The target is a putative transcriptional regulator from Methanomethylovorans, or possibly one domain of it.

Target sequence: MEQEVAIDENEIKQMCNLFKVLSSPIRLRIAYYLSKQDYCVEALVHALNEKQNLVSHHLSVMKQNGAVDSYRNSRYTYYRLKPEVSQLLNRKN

Its site takes in the helix residues Y32, Y33, K36, E42, A43, H46, A47 and L48, the loop residues Q37 to C40 and N49, and the strand residues Y76 and Y78. The binder is a nanobody of 114 residues.

Starting binder sequence: DVQLQESGGGLVQAGGSLRLSCAASGSISDFQLAGWWRQAPGKEREFVARILPFGDIMLADSVKGRFTISIDSAENTLALQMNRLKPEDTAVYYCFAIRRGEYWGQGTQVTVSS

Numbering runs sequentially along each chain and follows no antibody scheme. Every structure and binding effect described here is computed, and none is measured. Each variant is made from, and compared with, the template: the best design up to that point, beginning with the starting sequence.

Explain what D56Y, in the binder's CDR2, does to binding.

Prediction: It greatly impairs binding. The aspartate only brushes the target's Y32 and Y33, yet with tyrosine the complex cannot be modelled reliably. So light a contact does not explain the loss; the ring may be too bulky, or the aspartate may matter for its charge or for the shape of the loop.

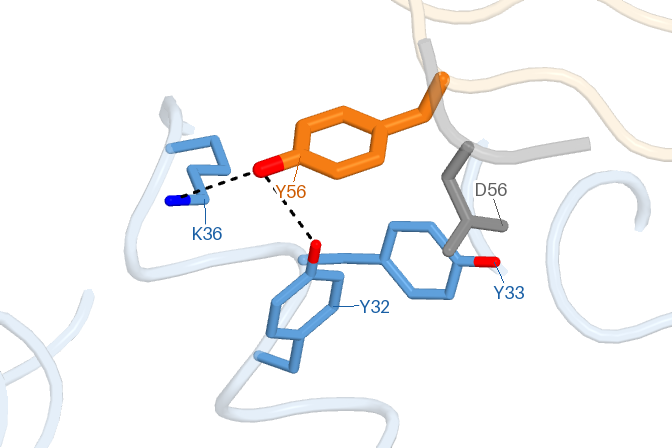
D56Y is shown with the old side chain in gray, the new one in orange and the target's Y32, Y33 and K36 in blue. In every panel, a dashed line is a polar contact in that particular model; only those that persist from model to model count as bonds in the text.

What does L52R, in CDR2, do to the strength of the complex?

Prediction: It weakens it severely. The leucine rests against the target's Y33 and A47, whereas the arginine variant has no dependable placement on the target. A long, charged side chain is probably a poor fit for this largely nonpolar patch.

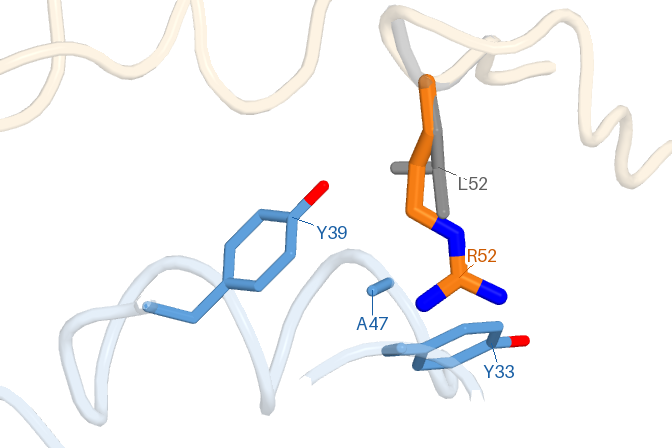
L52R is shown near the target's Y33, Y39 and A47, with the variant laid onto the template's pose.

Is R99L, in CDR3, deleterious to binding of the target?

Prediction: No, it is about neutral. Arginine and leucine alike only graze the target's Y78, which suggests that this side chain contributes little. The backbone of the binder's R100 loses its hydrogen bond to the target's Y76 at no evident cost. The template keeps R99.

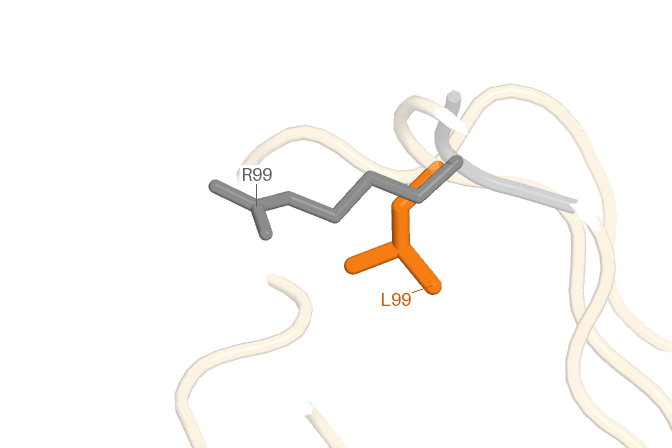
R99L is shown with no target residue close enough to be drawn.

With F31A in CDR1, would the binder hold onto the target more firmly?

Prediction: No, less firmly. The phenylalanine makes glancing contact with the target's Q37, and alanine makes no consistent contact at all. That seems too little to account for the result, so the ring may also help to support CDR1.

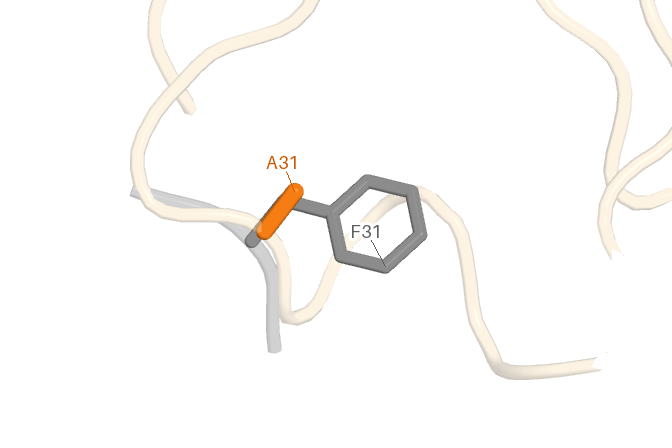
F31A is shown with no target residue near enough to appear.

Explain what P53S, in CDR2, does to binding.

Prediction: It enhances binding. Proline hardly reaches the target's Q37 and Y39, while serine hydrogen-bonds to both. The binder's F54 also comes to lie against the target's Y39, although the backbone of the binder's Q32 loses its hydrogen bond to that tyrosine. A small polar residue appears to satisfy groups that proline leaves unused. This variant becomes the template.

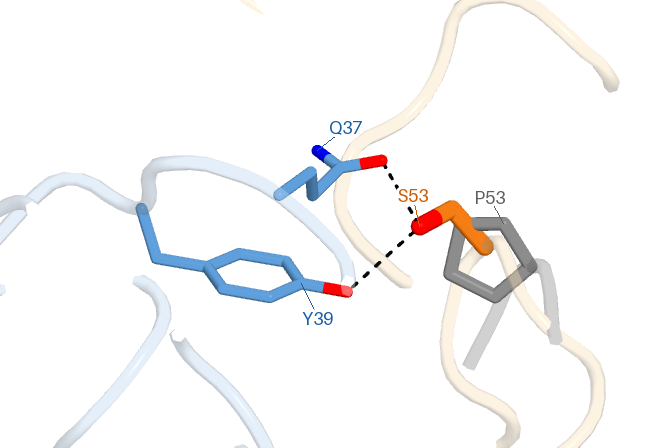
P53S is shown beside the target's Q37 and Y39.

What does R50Y, in CDR2, do to the strength of the complex?

Prediction: It weakens it greatly. The arginine hydrogen-bonds to the target's Y33 and to the backbone of its A47, and also lies against that alanine. With tyrosine, no credible binding arrangement emerges. A rigid ring with a single hydroxyl presumably cannot stand in for a flexible chain tipped with several hydrogen-bond donors.

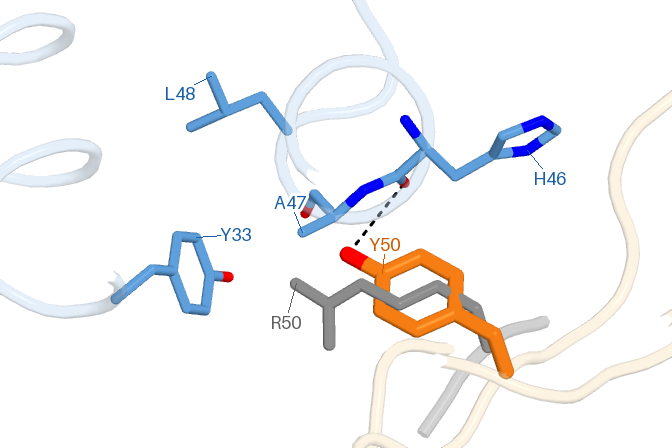
R50Y is shown with the target's Y33, H46, A47 and L48.

Is S53R, in CDR2, deleterious to binding of the target?

Prediction: Yes, it is deleterious. Arginine leans on the target's Q37 but gives up serine's hydrogen bonds to Q37 and Y39. Its polar end probably sits too far from the backbone to reach the same partners, so the template retains serine.

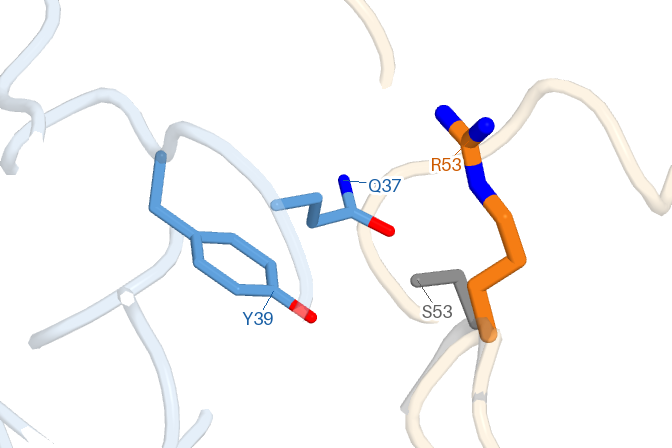
S53R is shown next to the target's Q37 and Y39.

If the binder carried R50N in CDR2, would it grip the target more firmly?

Prediction: No, far less firmly. Asparagine hydrogen-bonds to the backbone of the target's H46, and the backbone of the binder's R99 gains a bond to the target's Y78. Arginine's contacts with the target's Y33 and A47 are gone, however. Polarity alone seems insufficient without arginine's reach or charge.

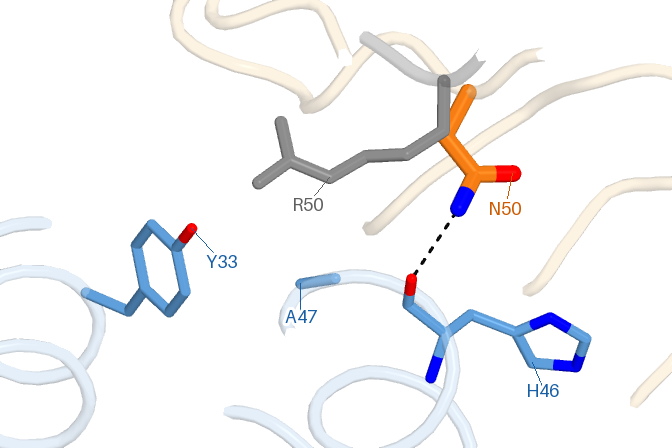
R50N is shown with the target's Y33, H46 and A47.

Explain what F54L, in CDR2, does to binding.

Prediction: It impairs binding severely. The phenylalanine nestles among the target's Y32, Y33, K36 and Y39, and leucine keeps only the contact with K36. The binder's S53 also loses its hydrogen bond to the target's Y39. New bonds from the binder's Q32 to the backbone of the target's D38, and from the binder's R99 backbone to the target's Y78, do not compensate. This tyrosine-lined surface appears to need a broad aromatic ring.

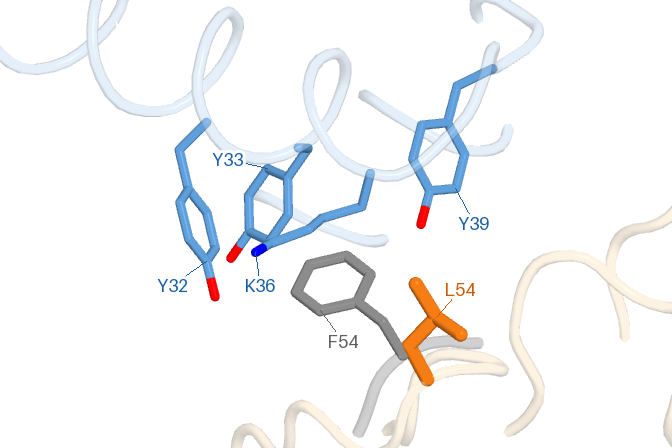
F54L is shown among the target's Y32, Y33, K36 and Y39.

What does R50T, in CDR2, do to the strength of the complex?

Prediction: It weakens it sharply. Arginine's links to the target's Y33 and A47 give way to a complex that cannot be modelled with confidence. Threonine is probably too short to span the gap. Like tyrosine and asparagine, it lacks arginine's combination of length, positive charge and hydrogen-bond donors.

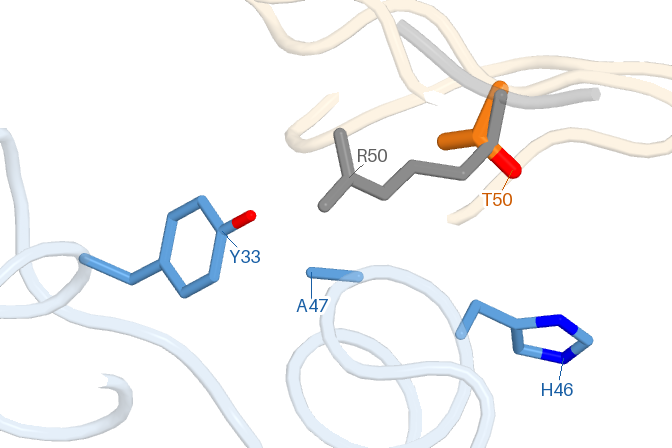
R50T is shown near the target's Y33, H46 and A47.

Is S53D, in CDR2, deleterious to binding of the target?

Prediction: No, it is roughly neutral. Aspartate, like serine, hydrogen-bonds to the target's Q37 and Y39. The binder's Q32 gains bonds to the target's Q37 and D38 backbone, while the binder's L33 and F54 lose their packing against the target's A43 and Y33, respectively. Taken with proline and arginine, this suggests that the position suits a short hydrogen-bonding side chain. Serine stays in the template.

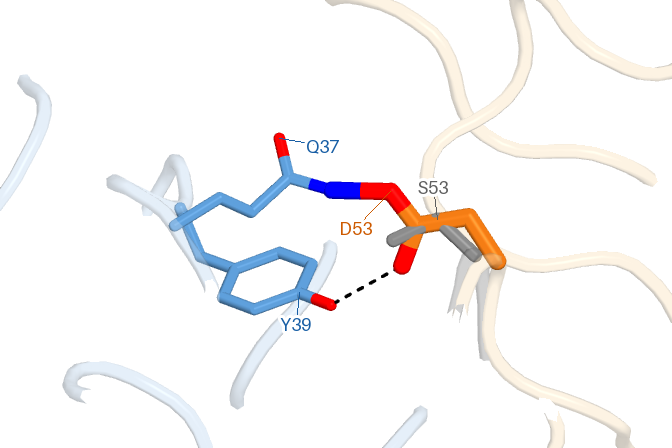
S53D is shown alongside the target's Q37 and Y39.

Would I98M, in CDR3, give the binder a firmer hold on the target?

Prediction: No, it holds about as firmly as before. Methionine covers the target's E42, A43 and H46 just as isoleucine does, and the backbone of the binder's Q32 regains its hydrogen bond to the target's Y39. Either medium-sized hydrophobic side chain seems to serve against this helix. The template keeps isoleucine.

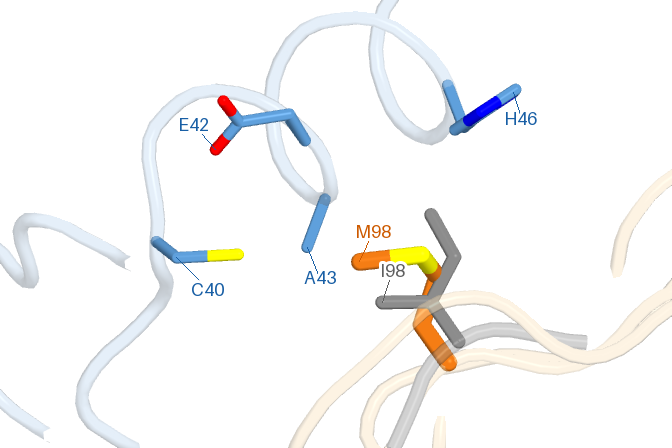
I98M is shown with the target's C40, E42, A43 and H46.

Explain what L33W, in CDR1, does to binding.

Prediction: It greatly impairs binding. The leucine fits against the target's A43, H46 and A47, while the tryptophan variant finds no convincing position on the target. The small alanines probably let the helix come close to the binder, leaving too little room for a double ring.

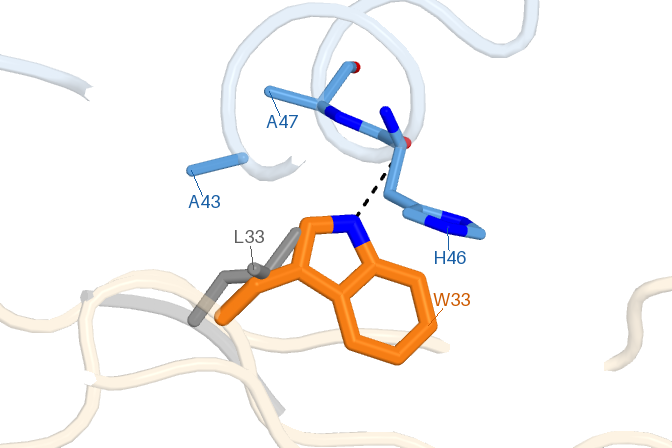
L33W is shown at the target's A43, H46 and A47.

What does G101L, in CDR3, do to the strength of the complex?

Prediction: It weakens it. Glycine scarcely meets the target's Y76, whereas leucine packs against it, so the contacts do not explain the decline. Glycine can adopt backbone angles that are unfavorable for leucine, and CDR3 may rely on that freedom.

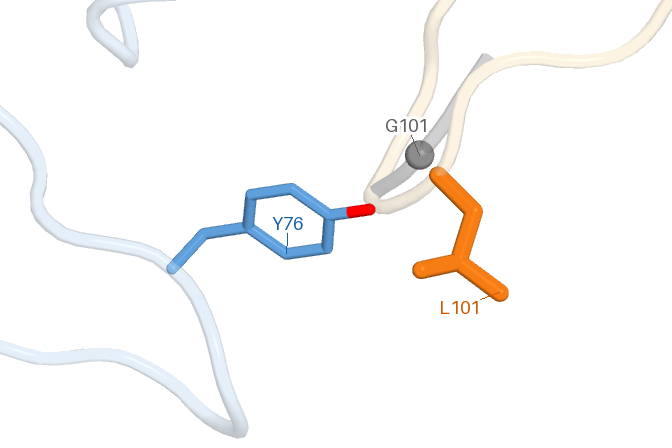
G101L is shown beside the target's Y76.

Is F96L, in CDR3, deleterious to binding of the target?

Prediction: No, it is advantageous. Both side chains press on the target's H46, and the binder's L33 and M58 actually lose their packing against the target's A43 and L48, respectively. The gain is therefore not evident from the contacts; the smaller leucine may simply sit more comfortably by the histidine. This variant becomes the template.

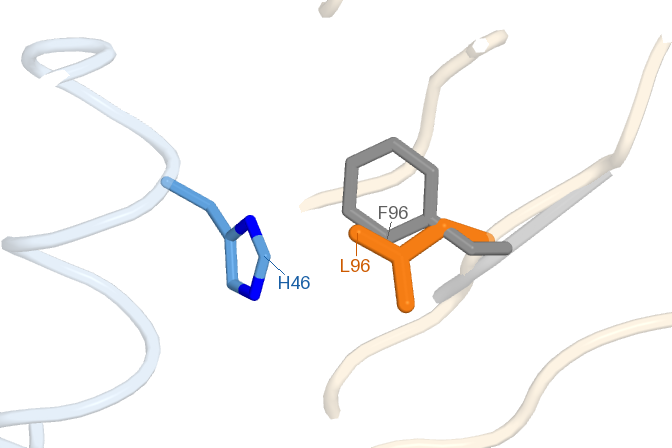
F96L is shown next to the target's H46.

With D56T in CDR2, would the binder hold onto the target more firmly?

Prediction: No, much less firmly. Aspartate skims the target's Y32 and Y33, threonine skims only Y32, and the binder's R100 newly rests on the target's Y76. These small shifts do not explain so large a loss. Since both threonine and tyrosine fare badly, aspartate's charge or its effect on the loop is a likelier cause than bulk alone.

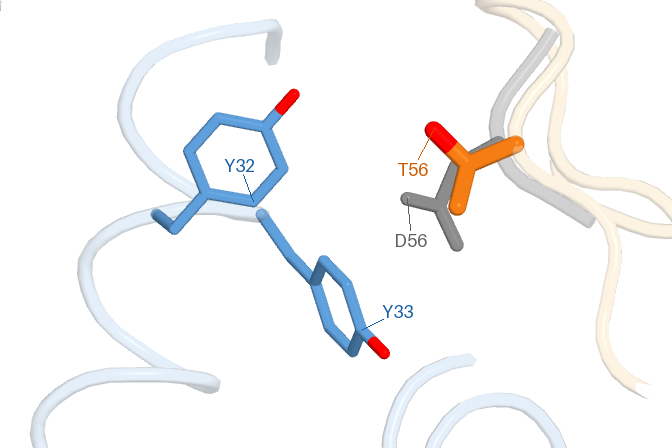
D56T is shown near the target's Y32 and Y33.

The best design overall carries P53S and F96L. It is predicted to bind far better than the starting nanobody, with moderate confidence in the modelled interface.

Final binder sequence: DVQLQESGGGLVQAGGSLRLSCAASGSISDFQLAGWWRQAPGKEREFVARILSFGDIMLADSVKGRFTISIDSAENTLALQMNRLKPEDTAVYYCLAIRRGEYWGQGTQVTVSS

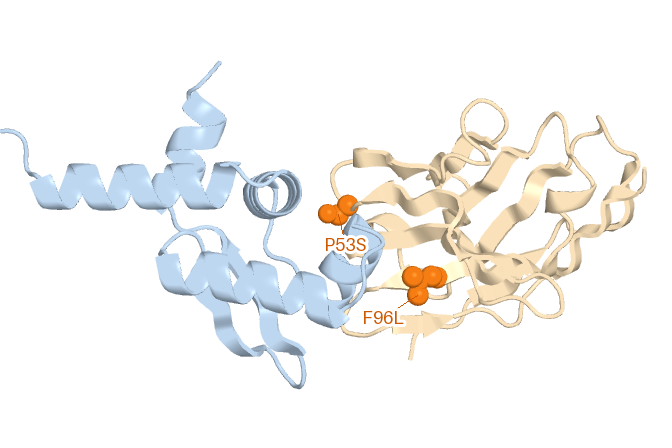
The whole final complex is shown with the target in pale blue, the binder in pale orange and the changed side chains, from P53S and F96L, as orange spheres.

For this target, the predictions favor a binder whose CDR2 supplies arginine at 50 to reach the target's Y33 and A47, leucine at 52 to cover the same patch, and an aromatic ring at 54 among the target's Y32, Y33, K36 and Y39. Binder position 53 does best with a short polar residue, serine or aspartate, that bonds to the target's Q37 and Y39.

Around the target's H46, they favor moderately sized hydrophobic side chains on the binder: leucine at 33 and 96, and isoleucine or methionine at 98. The binder's W37 and E102 also contact that histidine, its F47 meets the target's N49, and its Q32 engages the target's Y39, C40, A43 and Y78, though no variant tests these positions.

The predictions argue against tryptophan at binder position 33, arginine at 52 or 53, leucine at 54, and trading away R50. They also favor keeping the binder's F31, D56 and G101, a reminder that a residue can matter even when it makes little contact with the target.